# Designing a minibinder against acyl-CoA thioesterase

Target sequence: MNTFTKNIVVTQNNLDQLNHVNNVQYVQWVQDIAEQHWYKETTEAIRSTYFWVMINHYIEYKKEAKLGETIIVTTYVKETKGVKSTRIVEFSNLEDTLLAKSTTQWCFIDAKSKRPIRIPKDIAQIFS

Starting binder sequence: MSKELSRLFNEFLDVEEKQASVEVQKKLYDKTKANYEKFKKENPGKDFPNPTLQYEIMLNILKEDIEALEQ

Co-folded model of the target and the binder:
């Protein structure tokens, strides 16, 4: 299974008024890491031909994160079916405690026609 | 994360996959356009690229397909 992982150190700009990582910040990080994983695994030719549109986002917040903490962000594609892909993003601390978990569904779009298209097998296999 | 937008987009994908009748497509177009106008009214002067892209994909493709079927 193709997974992508990165570390983020919590800064002041990430916090809400209770000095915990803002829930909206997690949503932004989910979009960021999905894009980074797509860019890492694909060529510019692929990215000029296709793009993804998020259909929905479900996120569970398990434990607060505070200034200066390191968050390990891990993402992978759980399922690919037809025009849709389901992506998981997990946020953990250095003690392997789950802080948040995101499930997103994405629709695969042909950039020229702007139409939803079936995900090509070679694209699906990259993230399998 | 709007549940209504997500529901509309899934309905759109189903309509496109099944090649639904022009009447079904027109109903979805009207519903989607009304929802988009409500979204814009509730968020005046704000730019939300992702919801806007989703609405515009649905409306443009439904309009294109309806016009093709009525020729």
């Amino acid at each position: 299974m193709n997974t992508f992982t990165k570390n983020i150190v919590v800064t002041q700009n990430n916090l809400d008024q209770l000095n915990h990582v803002n829930n909206v910040q997690y949503v932004q990080w989910v979009q960021d890491i999905a894009e980074q994983h797509w860019y890492k695994e694909t060529t510019e030719a692929i990215r000029s031909t296709y793009f993804w549109v998020m259909i929905n986002h479900y996120i569970e917040y398990k434990k607060e994160a505070k200034l200066g903490e390191t968050i390990i962000v891990t993402t992978y594609v759980k399922e690919t079916k037809g025009v849709k892909s389901t992506r998981i993003v997990e946020f953990s601390n250095l003690e392997d405690t789950l802080l948040a978990k995101s499930t997103t569904q994405w629709c695969f779009i042909d950039a020229k026609s702007k139409r939803p298209i079936r995900i090509p097998k070679d694209i699906a296999q990259i993230f399998s | 994360m709007s549940k209504e937008l997500s529901r509309l987009f899934n309905e759109f994908l189903d309509v496109e996959e099944k090649q639904a009748s022009v009447e079904v497509q027109k109903k979805l177009y009207d519903k989607t356009k009304a929802n988009y106008e409500k979204f814009k009214k509730e968020n005046p002067g704000k730019d939300f690229p992702n919801p806007t892209l989703q609405y515009e994909i649905m409306l443009n493709i439904l309009k294109e397909d309806i016009e093709a079927l009525e020729q």

Every structure and outcome here is a computed prediction, and none rests on a binding measurement.

## Design 1

Q: The parent, meaning the best design so far, is at first the starting binder. What does S6L, in its helix 1, do?

A: Predicted affinity is far lower, and the parent stays. Binder S6 hydrogen-bonds to the backbone of target I55, in a strand. With leucine, no reliable binding pose emerges. Leucine has no hydroxyl to make that bond, and its bulk may crowd the strand.

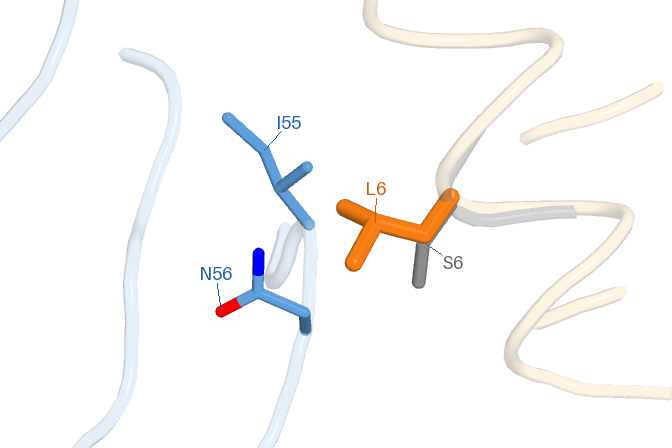
S6L overlaid on the parent's pose near target I55 and N56, with the old side chain gray, the new one orange and target residues blue. Throughout, dashed lines are the polar contacts of just the one model drawn; a bond that most other predictions lack is treated as absent in the text.

## Design 2

Q: How does I61T, in the binder's helix 3, compare with the parent?

A: It comes out far ahead in the prediction and becomes the parent. Binder I61 lies against target R115, whereas T61 only grazes the target loop of K114, R115 and P116. Binder I57 gains contact with target P116. A smaller, more polar side chain probably suits this charged loop and lets the helix settle closer.

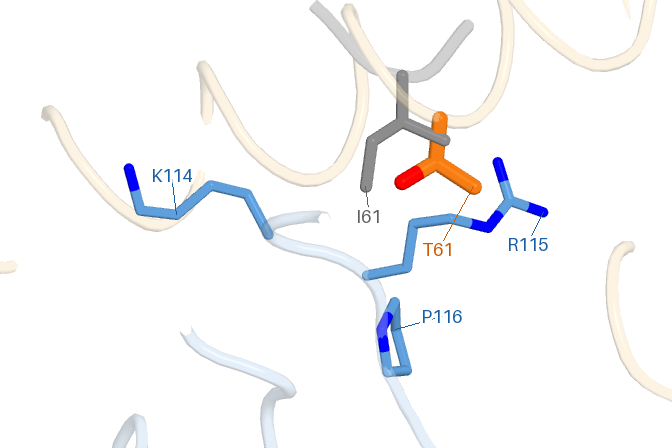
I61T beside target K114, R115 and P116.

## Design 3

Q: What follows from L53Q + D65H, both in helix 3?

A: The pair falls far behind in the prediction and is dropped. Binder Q53 still meets target F51 and V53, but puts a polar amide on that hydrophobic patch. H65 replaces the salt bridge from D65 to target R115 with a hydrogen bond. Binder E16 also loses its bridge to that arginine, although T61 now rests against it. Either change could account for the loss.

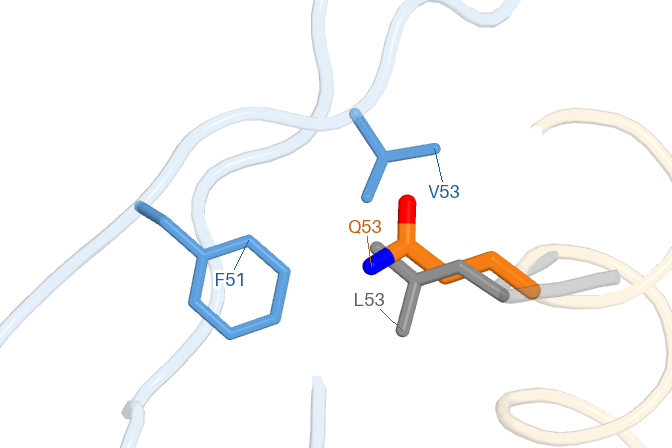
L53Q beside target F51 and V53.

## Design 4

Q: What happens when F12W enlarges an aromatic residue in helix 1?

A: Predicted affinity ends up much lower, so F12 stays. Both rings sit against target P116, but the surroundings shift. Binder L13 loses target V83 and K84, and binder I57 loses target I109. Binder F9, E16 and I57 pick up target V53, P116 and F51, respectively. The larger indole seems to push its neighbours into a poorer fit.

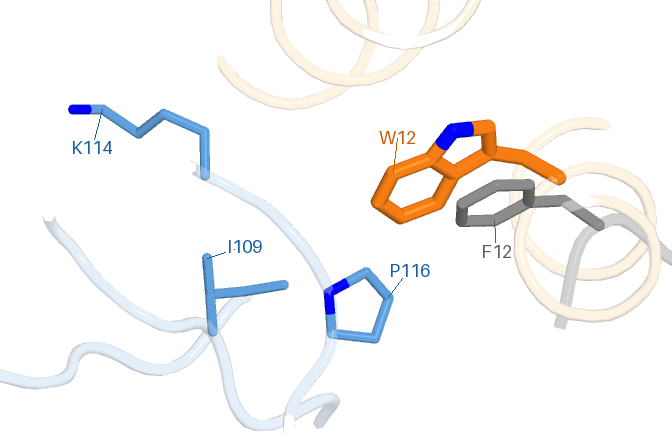
F12W with target I109, K114 and P116.

## Design 5

Q: How does the binder fare with M1F + L13N?

A: It lands far behind the parent in the prediction, and neither change is kept. In the parent, binder M1 touches target I55 from the N-terminal loop, while L13 in helix 1 nestles among target V83, K84, C107 and P116. The variant has no dependable pose. Polar asparagine plausibly suits that largely nonpolar site poorly, but M1F may contribute too.

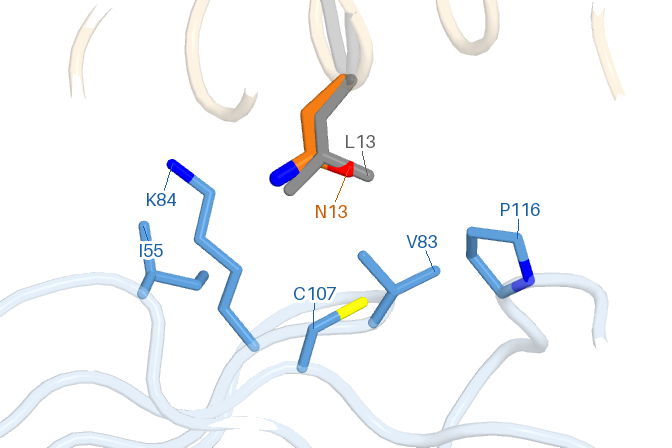
L13N overlaid on the parent's pose, with target I55, V83, K84, C107 and P116.

## Design 6

Q: What is the effect of N10F in helix 1?

A: Predicted affinity is about the same, and the parent stands. Binder N10 hydrogen-bonds to target K84. F10 instead spreads across target I55, N56, K84 and Q105, while binder M1 gains target M54 and binder I57 gains target V53. The added packing may just offset the lost bond.

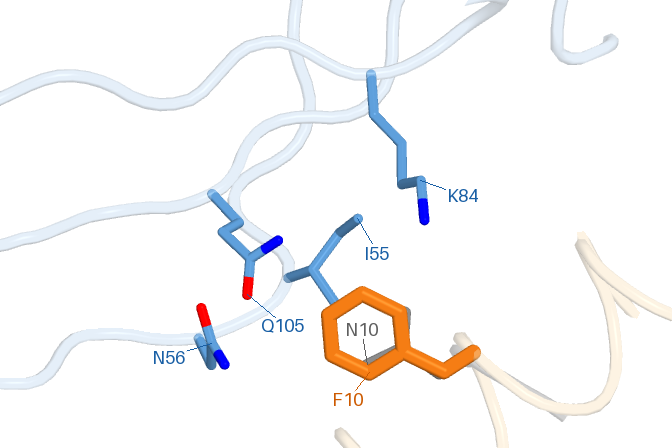
N10F among target I55, N56, K84 and Q105.

## Design 7

Q: Where does L13K + N50Q leave the binder?

A: It is far behind in the prediction and is set aside. No trustworthy pose is found. Binder N50, in helix 3, has no stable target contact in this parent, so suspicion falls on L13K, though the pair cannot prove it. Lysine would bring a positive charge to the nonpolar site around target V83 and C107, close to target K84.

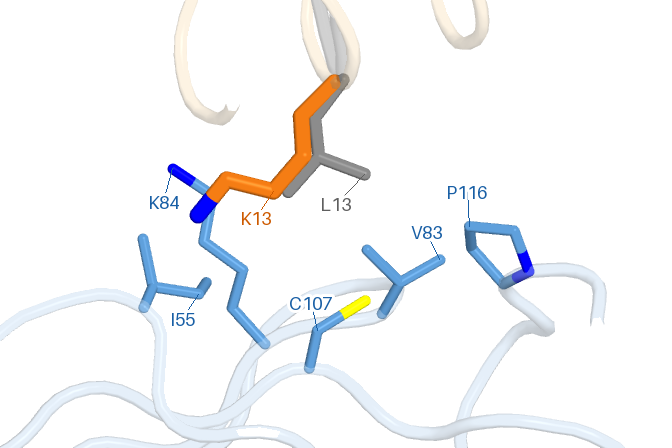
L13K overlaid on the parent's pose, with target I55, V83, K84, C107 and P116.

## Design 8

Q: What does N50R do on its own?

A: The prediction puts it roughly level with the parent, which is retained. Where binder N50 makes no lasting contact, the longer arginine reaches target Q31 and forms a hydrogen bond. Such a bond probably earns little because water competes for both partners.

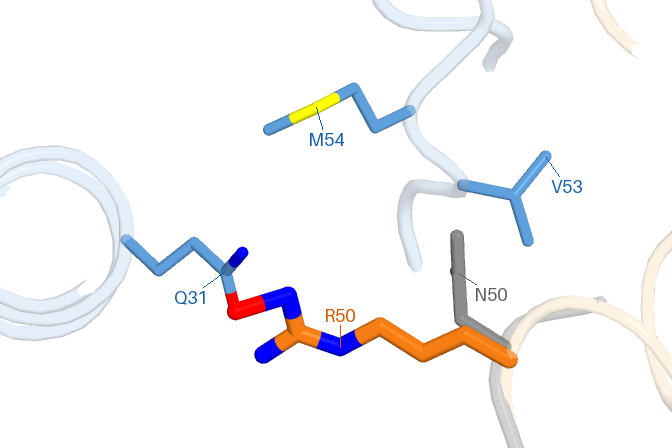
N50R with target Q31, V53 and M54.

## Design 9

Q: How does Q54M, in helix 3, turn out?

A: Predicted affinity is higher, making this the new parent. Binder Q54 lies on target V53 and hydrogen-bonds to the backbone of target M54. The binder's new methionine packs against target I55, and binder N50 takes over the bond to the target M54 backbone. Binder M1 also gains contact with target M54. The likely benefit is more hydrophobic cover for the strand with its backbone still paired.

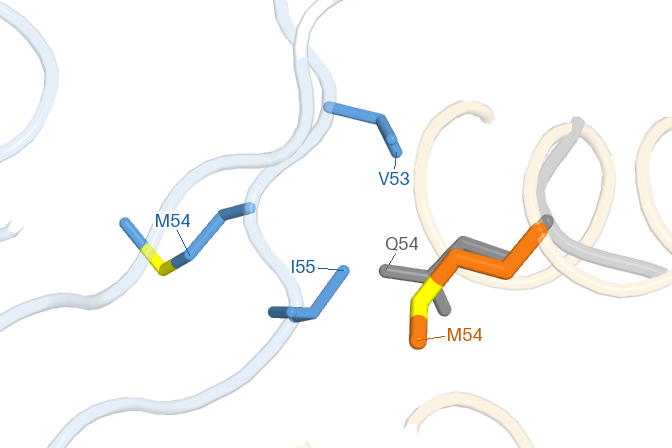
Binder change Q54M beside target V53, M54 and I55.

## Design 10

Q: What comes of S6Y + E64A, in helices 1 and 3?

A: This design comes out far behind in the prediction and is discarded. Binder Y6 leans on target I55 and N56 but gives up serine's bond to the target I55 backbone, which binder N10 now makes. Binder M1 loses target M54 and I55, and N50 loses its backbone bond. Meanwhile A64 only brushes target R115, where E64 forms a salt bridge. Both sites are disturbed, so the cost cannot be assigned to one.

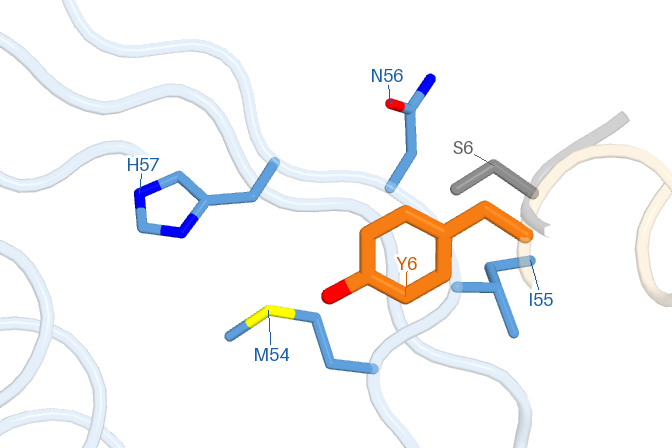
S6Y with target M54, I55, N56 and H57.

## Design 11

Q: How does L53M compare with the parent?

A: There is essentially no change in predicted affinity, so L53 remains. Binder M53 covers target F51 and V53 just as leucine does, and binder N50 adds packing against target M54. The patch appears to accept either hydrophobic side chain of about this size.

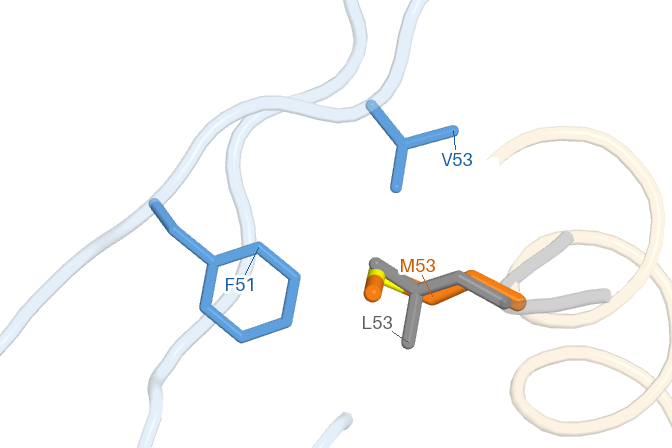
L53M beside target F51 and V53.

## Design 12

Q: What does the prediction make of I57R, in helix 3?

A: It trails the parent by a wide margin and is not kept. Binder I57 fits against target I109 and P116, and with arginine the complex has no convincing pose. A long, charged side chain is probably costly to bury there, especially near the positive target residues K114 and R115.

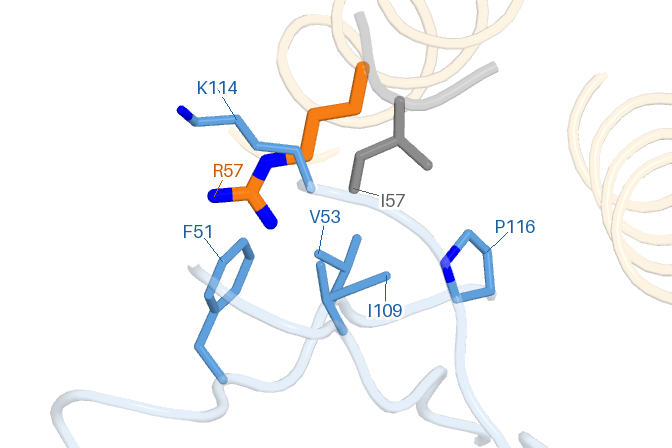
I57R with target F51, V53, I109, K114 and P116.

## Design 13

Q: What is the result of N50F + T61Q?

A: Predicted affinity is far lower, and the parent carries on. The variant yields no reliable pose. Phenylalanine cannot make the side-chain hydrogen bond that binder N50 now offers the target M54 backbone. Glutamine is longer than binder T61 and may crowd the target loop from K114 to P116. Either or both could be responsible.

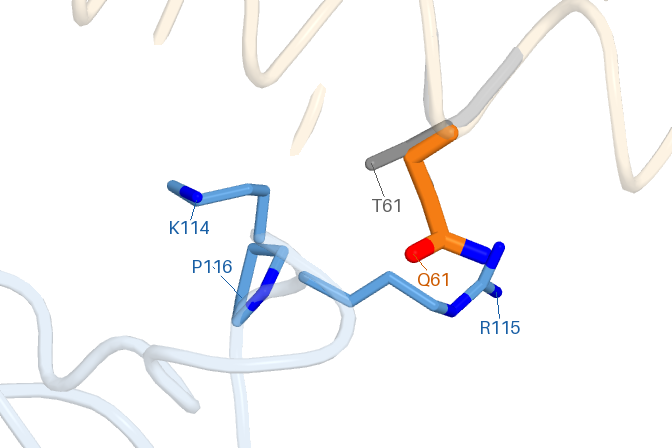
T61Q overlaid on the parent's pose beside target K114, R115 and P116.

## Design 14

Q: What happens when L53A + I57A shortens two helix 3 side chains?

A: The design finishes far behind in the prediction and is dropped. Binder A53 scarcely reaches target F51 and V53. A57 gives up isoleucine's packing on target I109 and P116 and merely skims target K114. Binder M54 also loses target I55. New contacts from binder F9 to target V53, and from N50 to target V53 and M54, apparently cannot replace the hydrophobic bulk removed by the pair.

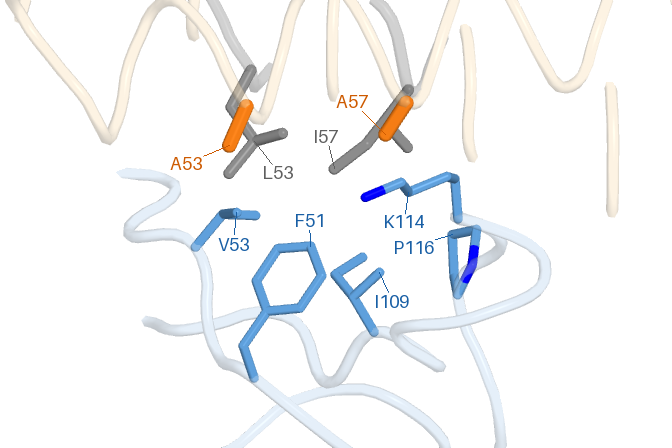
L53A + I57A with target F51, V53, I109, K114 and P116.

## Design 15

Q: How does N10L + P51E fare?

A: It comes out ahead in the prediction, and both changes pass into the new parent. Binder L10 trades asparagine's hydrogen bond to target K84 for packing on target I55, and binder N50 adds packing on target M54. Binder position 51, in helix 3, has no lasting target contact as proline or glutamate. Leucine may improve the hydrophobic fit, and glutamate may alter how the helix begins, but neither change is tested alone.

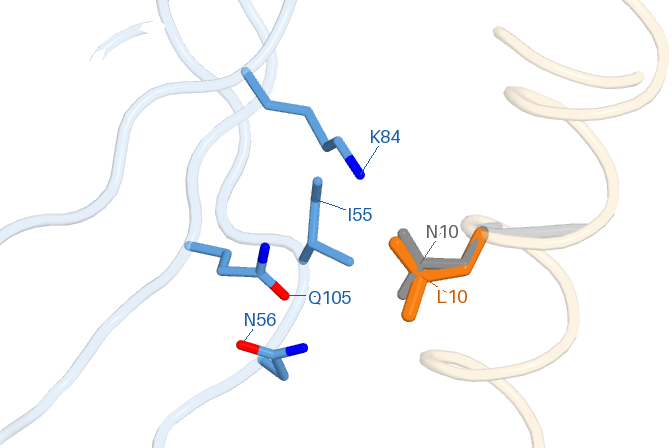
N10L with target I55, N56, K84 and Q105.

## Design 16

Q: What does L13D do as a single change?

A: Predicted affinity drops far below the parent's, so L13 stays. Leucine's packing among target V83, K84, C107 and P116 gives way to a complex with no dependable pose. Even with target K84 nearby, a short, charged side chain seems unable to stand in for leucine. This fits the designs carrying asparagine or lysine here.

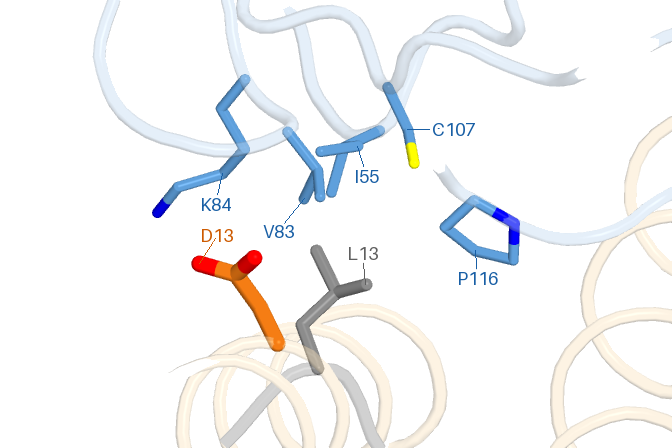
L13D overlaid on the parent's pose, with target I55, V83, K84, C107 and P116.

## Design 17

Q: How does S6L behave in the current parent?

A: Once again it is far behind in the prediction, and S6 is retained. The hydrogen bond from binder S6 to the target I55 backbone is removed, and no credible pose results. The changes gathered since design 1 do not appear to make serine dispensable.

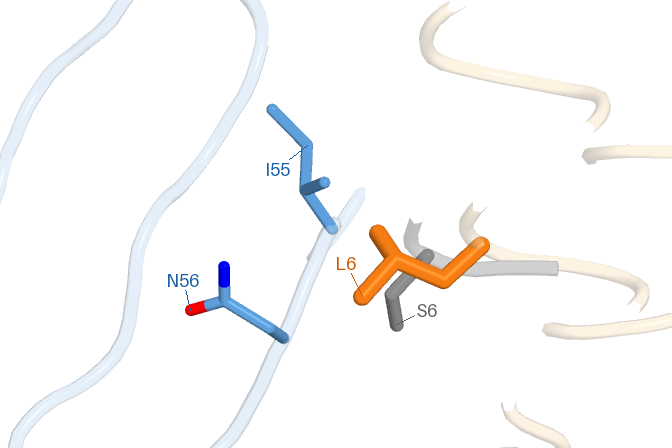
S6L overlaid on the current parent's pose near target I55 and N56.

## The final design

Design 15 is the best overall. It carries N10L + P51E + Q54M + I61T, and its predicted affinity is far higher than the starting binder's, with a confidently modelled interface.

Final binder sequence: MSKELSRLFLEFLDVEEKQASVEVQKKLYDKTKANYEKFKKENPGKDFPNETLMYEIMLNTLKEDIEALEQ

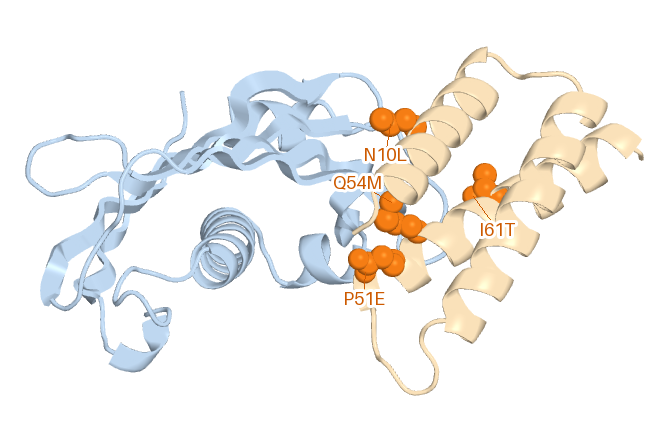
The final complex, with the target pale blue, the binder pale orange and the side chains that differ from the start as orange spheres.

## What this target wants

The predictions favor hydrophobic side chains of matched size on the target's strands and P116. Binder L13 fills the site formed by target V83, K84, C107 and P116, while binder I57 covers target V53, I109 and P116. Binder position 53 takes leucine or methionine against target F51 and V53, and position 54 does better with methionine than glutamine. Binder F12 suits target P116, and M1, F9 and L10 surround target I55, although F9 is never varied.

Polar contacts frame this packing. The favored design keeps the small binder S6 bonded to the target I55 backbone and N50 bonded to the target M54 backbone. It places threonine at binder position 61 beside the charged target loop, and binder E16, E64 and D65 form salt bridges with target R115, though their individual worth is not isolated.

The predictions argue against bulky replacements for binder S6, tryptophan at 12, polar or charged residues at 13, arginine at 57, and trimming 53 and 57 together. Extra contacts alone, like those of binder F10 or R50, need not raise predicted affinity.